User: I'm looking at a nanobody against a STAS/SEC14 domain-containing protein from Cytophagales. Both chains are numbered sequentially.
Target sequence: MSLPKGLYKKSFNGHEVIVSDYRGLTDNEMLIMVQALEQLILEENKPSSRLVYAQGVELPMPVRIFLRKMGGRVKHIPSKIAVIGTSTAKRLLLQSYNRIIGGTMRFYDEEKDAIAYLTS
Starting nanobody: QVQLVESGGGSVQAGGSLRLSCAASGSIDDFDAMAWFRQAPGKGREGVAVIFNGLVIYDAVKGRFTISQDNAKNTLYLQMNSLKPEDTAMYYCAATSRFNIALQRLRPSEVQYWGQGTQVTVSS

A model of the two together, with the target as the first chain:
């Protein structure tokens, strides 16, 4: 199965992590990526660890709406989510999304701390 | 179950305008995509316009037709201007969350709910 730009799997200390890298994606590429992410989560139907690179990224409205709907559709599948590179304002926005997905989203400035959360 | 009911069709002379409405029995915000299709006599259903979570993805007759959505009224619209005889068709409202955004078009096989259609007839 071929995954779109920005979506891939990577191993950290033997733990498989689904990476969503929004940096440098166009609005259309972001939409393609988040749709594929939902498919991947639903098809695998097992607990997952997810790492999000969001440095310097503004999520367009259609992406934010999709993520909200996706959160509700996948919340029955446990996940840990670590987000790198959000501002204080973006963290406030993302807290509403975090409530939808069950409160397992955490925010970090550095990758090492994000990985420590995901592999704990 | 979601029911979609189209209205606003009719007969009009070429150059005229019509506004189609599609009322839904359930919340249209529950779907990722809403669309208008049309079917001319002897032809298959073809996509006219698609809205994906508020973004117009596809518009086959850009410049003449405008798709819009009002979630508060739970209604999808198609404003049809500068109508031509080749626009004569049965027009259908469609809703789905199965839309593959990478294809940039919604195929009939991806539609989850169809309306019964409203006839638009454009005479020269």
């Amino acid at each position: 199965m071929s995954l779109p730009k920005g979506l891939y799997k990577k191993s950290f200390n033997g733990h498989e992590v689904i990476v969503s890298d929004y940096r440098g994606l166009t609005d259309n590429e972001m939409l393609i990526m988040v749709q594929a992410l939902e498919q991947l989560i639903l098809e695998e139907n097992k607990p997952s660890s997810r790492l999000v690179y969001a440095q310097g990224v503004e999520l367009p409205m259609p992406v934010r709406i999709f993520l909200r709907k996706m959160g509700g559709r996948v919340k029955h599948i446990p996940s840990k989510i670590a987000v790198i590179g959000t501002s204080t304002a973006k963290r406030l926005l993302l807290q509403s999304y975090n409530r939808i997905i069950g409160g397992t989203m955490r925010f970090y400035d550095e990758e090492k701390d994000a990985i420590a959360y995901l592999t704990s | 179950q979601v029911q979609l009911v189209e209205s606003g069709g009719g007969s009009v002379q070429a150059g005229g305008s019509l506004r189609l409405s599609c009322a839904a029995s359930g919340s249209i915000d529950d779907f990722d995509a809403m669309a208008w299709f049309r079917q001319a006599p002897g032809k298959g259903r073809e996509g006219v316009a698609v809205i994906f979570n508020g973004l117009v993805i596809y518009d086959a007759v850009k410049g003449r037709f405008t798709i819009s959505q009002d979630n508060a009224k739970n209604t999808l619209y198609l404003q049809m201007n500068s109508l031509k005889p080749e626009d004569t068709a049965m027009y259908y409202c469609a809703a789905t969350s199965r839309f593959n955004i990478a294809l940039q078009r919604l195929r009939p096989s991806e539609v989850q709910y169809w309306g019964q259609g409203t006839q638009v007839t454009v005479s020269s």
How does this design sit?

Reply: It lies across helices of the target, using all three CDR loops. In CDR1, D29 forms salt bridges with the target's R68 and K69, D32 pairs with R73 while sitting uncomfortably near E38, and the backbones of D29 and F31 hydrogen-bond to K69. In CDR2, F52 packs against L31 and F66, N53 meets I65 and K69, and L55 covers P62. In CDR3, I101 fills a patch formed by L31, I32 and Q35, with A102 beside it on I32. The backbones of F99 and I101 hydrogen-bond to Q35, and Q104 hydrogen-bonds to N28. Everything here, structures and binding outcomes alike, is a model's prediction, not an experimental finding.

User: The first step is N53W/N100T. In the binder, N53 packs on the target's I65 and hydrogen-bonds to K69, while N100 only grazes Q35. Is binding better after N53W/N100T, or not?

Reply: Not. It's predicted to be much worse, so the template stays. The model finds no dependable placement for the variant, so there are no new contacts to read. Tryptophan's bulk in place of a small polar side chain may be part of the problem, but the two edits can't be separated.

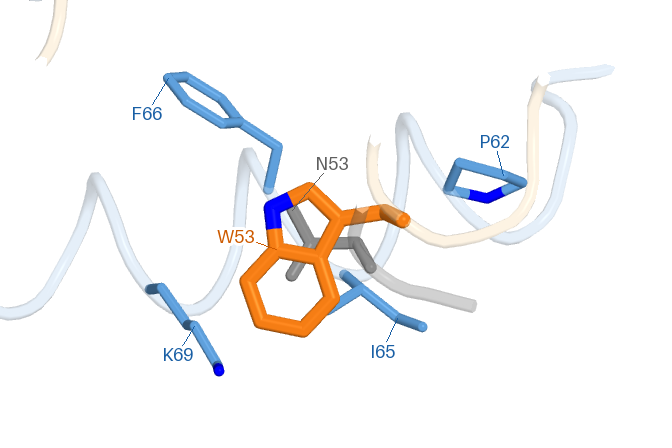
N53W near target residues P62, I65, F66 and K69, with the old side chain gray, the new one orange and the target blue. In every panel, a dashed line is a polar contact in that particular model; the text goes by what most predictions agree on, which may be fewer bonds.

User: Next, D32E/L55R. D32 packs on the target's F66 and pairs with R73, close to E38; L55 packs on P62. Which better describes this variant: a stronger binder than the template, or a weaker one?

Reply: A weaker one, by a large predicted margin; the template is unchanged. The interface is no longer reliably modelled. D32E keeps the negative charge but lengthens the side chain, and L55R swaps a greasy contact for a charged one. Either could hurt, and this step doesn't say which does.

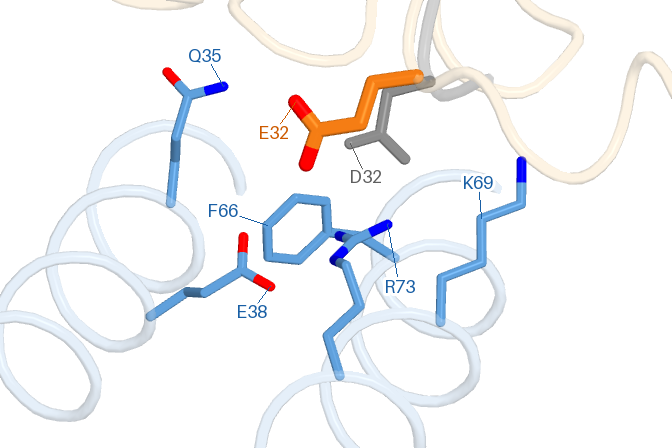
D32E laid onto the earlier design's pose, with target residues Q35, E38, F66, K69 and R73.

User: Now F52T/A102Y. F52 packs on the target's L31 and F66, and A102 on I32. Is binding to the target preserved?

Reply: No, it's predicted to be greatly reduced, and the template holds. No trustworthy pose emerges. Threonine offers far less surface than phenylalanine, while tyrosine is much larger than alanine, so one edit may leave a gap and the other a clash. Their shares remain unknown.

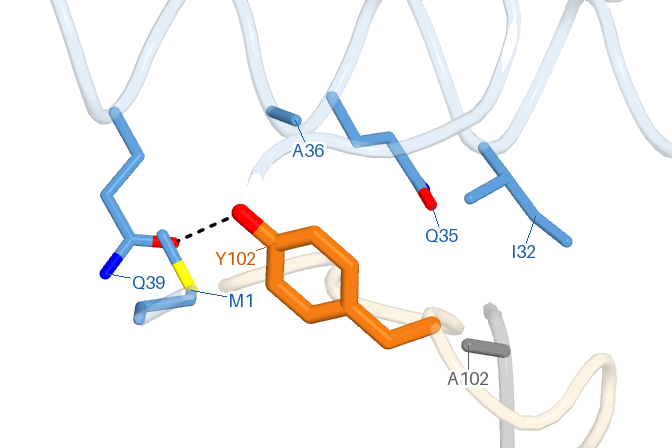
A102Y in CDR3, with target residues M1, I32, Q35, A36 and Q39.

User: A single edit this time: F99R, in CDR3. The listed contact of F99 is a hydrogen bond from its backbone to the target's Q35. Is F99R expected to be affinity-enhancing or affinity-reducing?

Reply: Expected to be reducing, strongly, so F99 stays in the template. The model can't place the arginine variant with any certainty. Since the recorded contact comes from the backbone, it doesn't explain why the side chain matters; trading an aromatic ring for a positive charge is the obvious suspect.

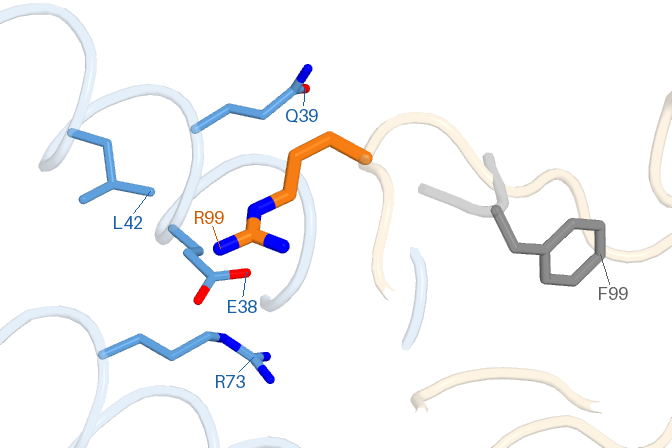
F99R laid onto the earlier design's pose, with target residues E38, Q39, L42 and R73.

User: What about A102L alone? A102 is the small residue resting on the target's I32. Should I expect the edit to leave binding intact, or change it?

Reply: Change it, for the worse, and by a lot in the prediction. The template keeps A102. Leucine is as greasy as the surface it faces, yet the modelled complex loses its definition. The likely trouble is size: there may be no room here for a larger side chain.

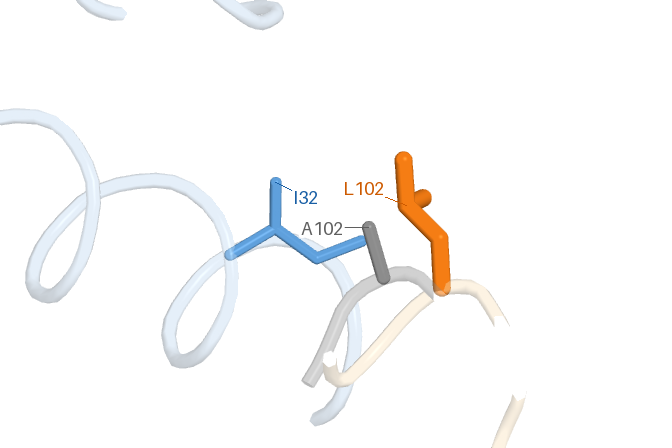
A102L in CDR3, facing target residue I32.

User: Then D29Y/V56T. D29 in CDR1 has salt bridges to the target's R68 and K69, plus a backbone hydrogen bond to K69. V56 in CDR2 has no lasting target contact. What's the likely effect?

Reply: Likely a gain in binding, so D29Y/V56T becomes the template. Y29 gives up the salt bridges but packs on the target's I65 and K69, and its backbone still bonds to K69. F52 loses its contact with L31. The tyrosine's broad ring probably makes good use of I65, though V56T came along and its share is unknown.

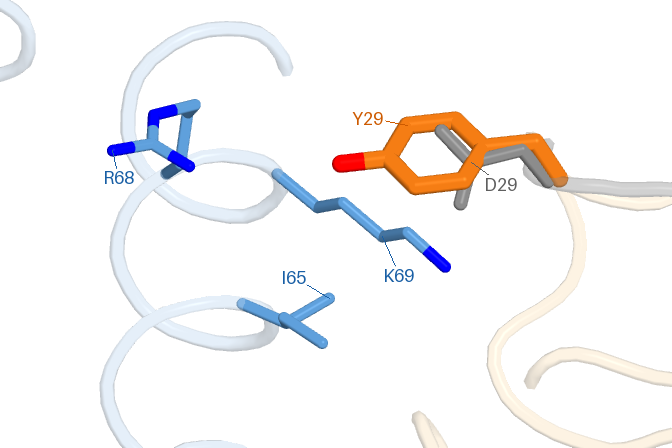
D29Y in CDR1, with target residues I65, R68 and K69.

User: From that template, Y29W. Y29 packs on the target's I65 and K69 and keeps the backbone hydrogen bond. Is binding better after Y29W, or not?

Reply: Not better; it's predicted to be about unchanged, and the template keeps Y29. W29 makes the same contacts with I65 and K69, backbone bond included. Either large aromatic ring seems to serve at this spot.

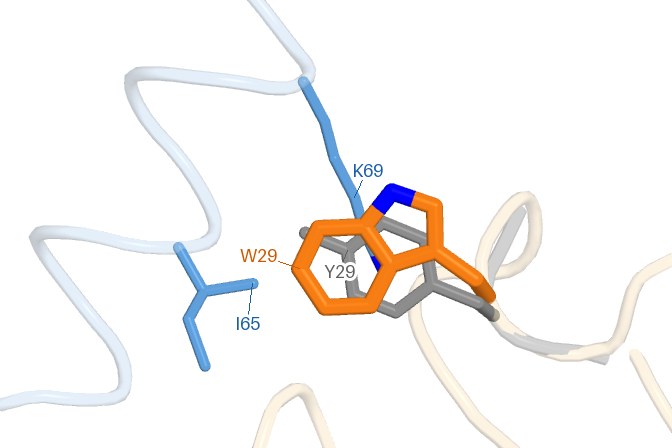
Y29W in CDR1, with target residues I65 and K69.

User: A four-part step: Y29D/N53L/L55G/I101L. Y29 has the contacts just described. N53 now packs on the target's P62 as well as I65, and hydrogen-bonds to K69. L55 packs on P62, and I101 on L31, I32 and Q35, with a backbone bond to Q35. Stronger binder than the template, or weaker?

Reply: Weaker, by a wide predicted margin; the template stands. The variant has no clear binding pose. L55G removes a whole side chain from P62 and N53L removes polarity near K69, but with four changes at once no single one can be blamed.

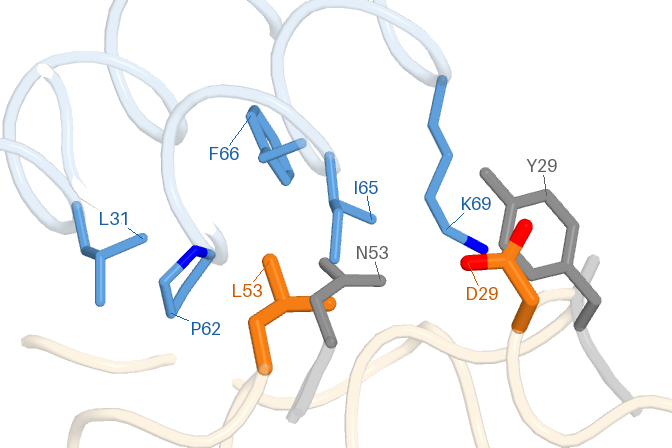
N53L and Y29D, with target residues L31, P62, I65, F66 and K69.

User: D32V by itself, then. D32 packs on the target's F66 and pairs with R73, though E38 is a like charge nearby. Is binding preserved?

Reply: No, it's sharply reduced in the prediction, and D32 stays in the template. The model no longer settles on an interface. Valine would escape the repulsion from E38, but it can't form a salt bridge with R73, and that loss probably weighs more.

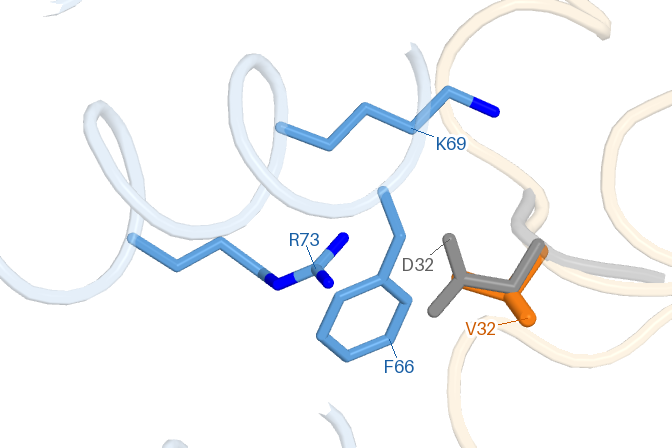
D32V laid onto the earlier design's pose, with target residues F66, K69 and R73.

User: Next is Y29T/D32F/F52L/I101T. Y29 packs on the target's I65 and K69, D32 pairs with R73, F52 packs on F66, and I101 covers L31, I32 and Q35. Enhancing or reducing?

Reply: Expected to be strongly reducing; nothing carries forward. The modelled pose falls apart. Three of the edits shrink or alter packing side chains and the fourth removes D32's charge, so a combined loss is plausible, but it can't be divided among them.

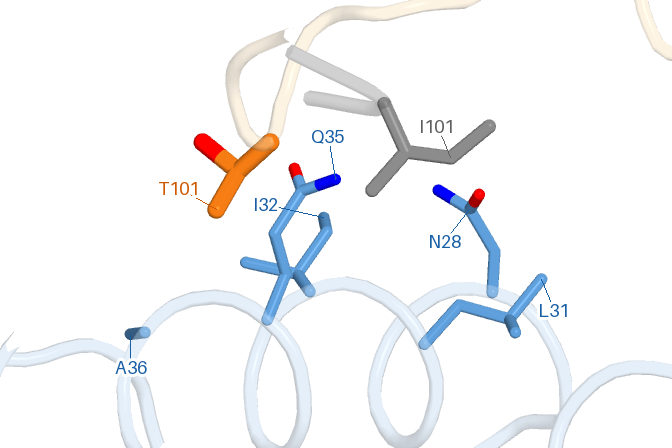
I101T laid onto the earlier design's pose, with target residues N28, L31, I32, Q35 and A36.

User: Now N53D/F99W. N53 touches the target's P62 and I65 and hydrogen-bonds to K69; F99 bonds to Q35 through its backbone. Should I expect binding to stay intact, or change?

Reply: Change, for the worse, and the predicted drop is large. The template is kept. No pose can be relied on. A negative charge near K69 might have looked attractive, so the contacts don't explain this result, and the paired edits hide which one is responsible.

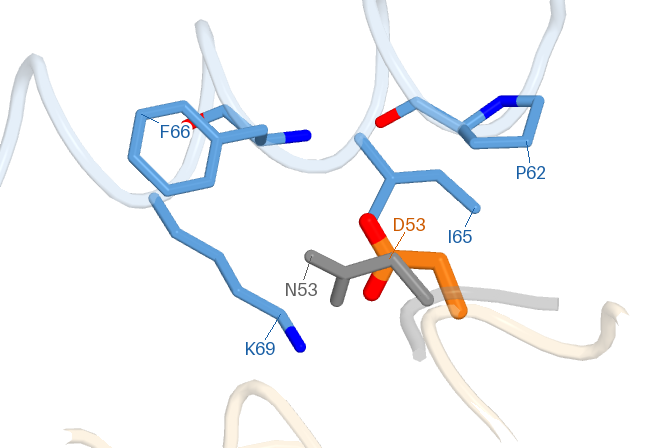
N53D laid onto the earlier design's pose, with target residues P62, I65, F66 and K69.

User: I101V alone: I101 packs on the target's L31, I32 and Q35, and its backbone bonds to Q35. What's the likely effect?

Reply: Likely no real change, so the template keeps I101. V101 is predicted to retain every one of those contacts. Valine is only slightly smaller and just as greasy, which probably explains the tolerance.

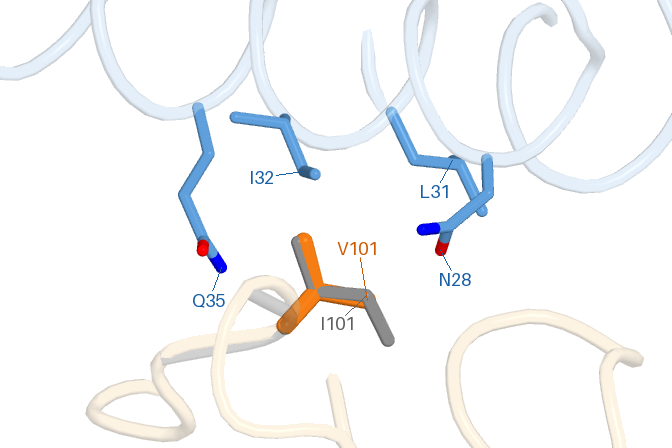
I101V in CDR3, with target residues N28, L31, I32 and Q35.

User: Then Y29D/D30T/D32I/N53K. Y29, D32 and N53 have the contacts already given, and D30 just brushes the target's K69 and R73. Is binding better afterwards, or not?

Reply: Not. It's much worse in the prediction, and the template remains. The variant can't be placed dependably. N53K brings a positive charge towards K69, and D32I gives up the partner of R73; both look unfavorable, though their effects can't be untangled from the rest.

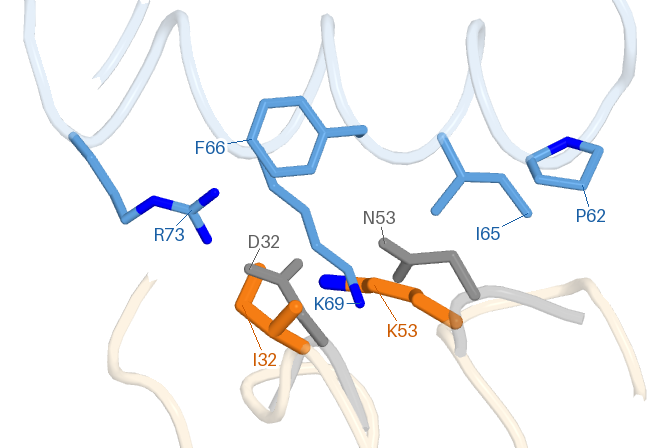
N53K and D32I laid onto the earlier design's pose, with target residues P62, I65, F66, K69 and R73.

User: Next, Y29I/Q104Y. Y29 packs on the target's I65 and K69, and Q104 hydrogen-bonds to N28. Stronger than the template, or weaker?

Reply: Weaker, with a large predicted loss, so neither edit is kept. Here the contacts can be read: I29 keeps only its backbone bond to K69, and Y104 packs on N28 instead of hydrogen-bonding to it. Losing the aromatic ring at 29 may matter, but Q104Y could also contribute.

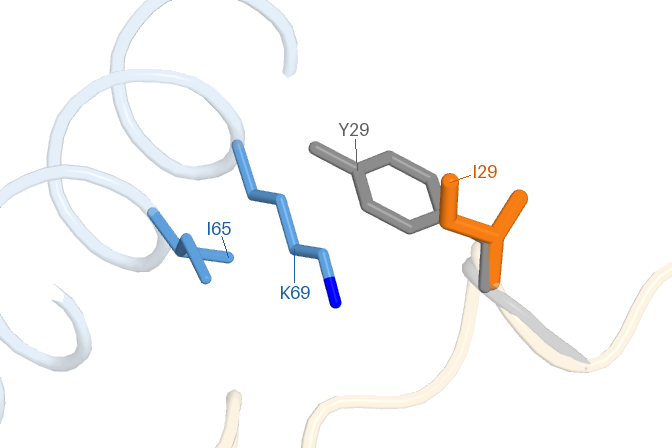
Y29I in CDR1, with target residues I65 and K69.

User: And L55I/F99L? L55 packs on the target's P62, while F99 offers its backbone to Q35. Is binding preserved?

Reply: No, it's far lower in the prediction, and the template is unchanged. The model gives no firm pose. Both replacements are still greasy, so lost hydrophobicity is a poor explanation. Shape may matter, but the contacts don't settle it.

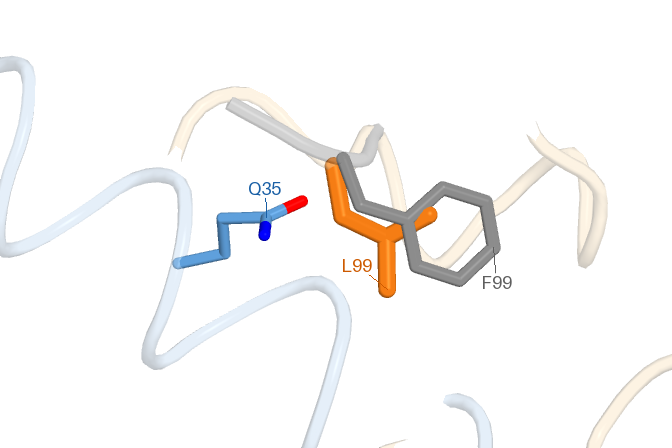
F99L laid onto the earlier design's pose, with target residue Q35.

User: S97N, at the start of CDR3. S97 has no steady contact with the target. Is it expected to be enhancing or reducing?

Reply: Expected to be enhancing, so S97N joins the template. N97 makes only a faint contact with the target's R73. Its longer polar side chain may help a little there, but the contacts don't really account for the gain.

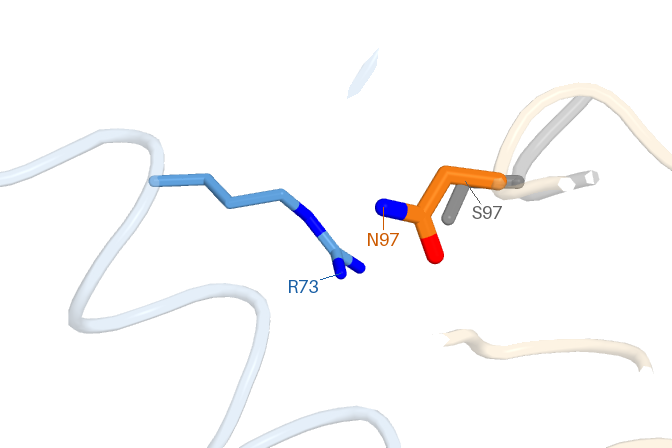
S97N in CDR3, with target residue R73.

User: Now I57R/I101V/L103S/L106P. I101 packs on the target's L31, I32 and Q35, with its backbone bond to Q35; I57, L103 and L106 have no steady target contacts. Should I expect binding to stay intact, or change?

Reply: Change, for the better, as predicted; all four edits enter the template. R57 gains a hydrogen bond to N28, while Q104 loses its own. V101 keeps the contacts of I101, and S103 and P106 still touch nothing steadily. I101V was neutral alone on an earlier template, so the gain probably lies elsewhere in the set, but it can't be pinned to one edit.

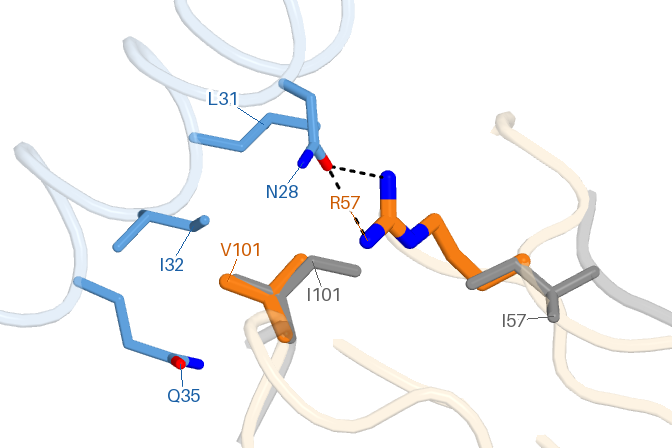
I101V and I57R, with target residues N28, L31, I32 and Q35.

User: Where does that leave the design?

Reply: This last template is the overall best, predicted to bind far better than the start. It carries D29Y, V56T, I57R, S97N, I101V, L103S and L106P.
Final nanobody: QVQLVESGGGSVQAGGSLRLSCAASGSIYDFDAMAWFRQAPGKGREGVAVIFNGLTRYDAVKGRFTISQDNAKNTLYLQMNSLKPEDTAMYYCAATNRFNVASQRPRPSEVQYWGQGTQVTVSS

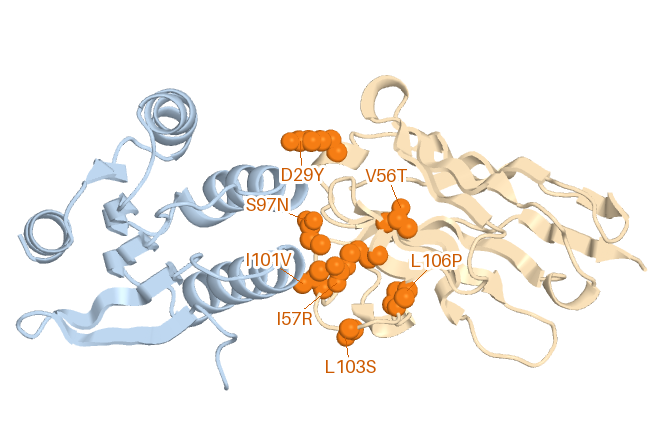
The whole final complex, with the target pale blue, the binder pale orange and the side chains that differ from the start as orange spheres.

User: So what does this target want from a binder?

Reply: The predictions favor a large aromatic at binder position 29, over the target's I65 and K69: tyrosine and tryptophan score alike, and the variants with isoleucine, threonine or aspartate there all fell, though always alongside other edits. They favor keeping D32 opposite R73. Valine alone was costly, and glutamate, phenylalanine and isoleucine fared no better in combinations.

In CDR3, keep A102 small against I32, since leucine alone was very costly. Position 101 needs a greasy side chain for L31, I32 and Q35; isoleucine and valine both work. Keep F99 too: arginine alone was harmful, even though the visible contact is only its backbone bond to Q35.

In CDR2, F52 on F66, N53 by I65 and K69, and L55 on P62 look worth preserving, with less certainty, because every change there came with others. R57 can reach N28, but its own benefit is unproven. Avoid bulk at 102, loss of charge at 32 and a positive charge at 99. Gains also came with edits that have little or no direct contact, so the interface alone doesn't tell the whole story.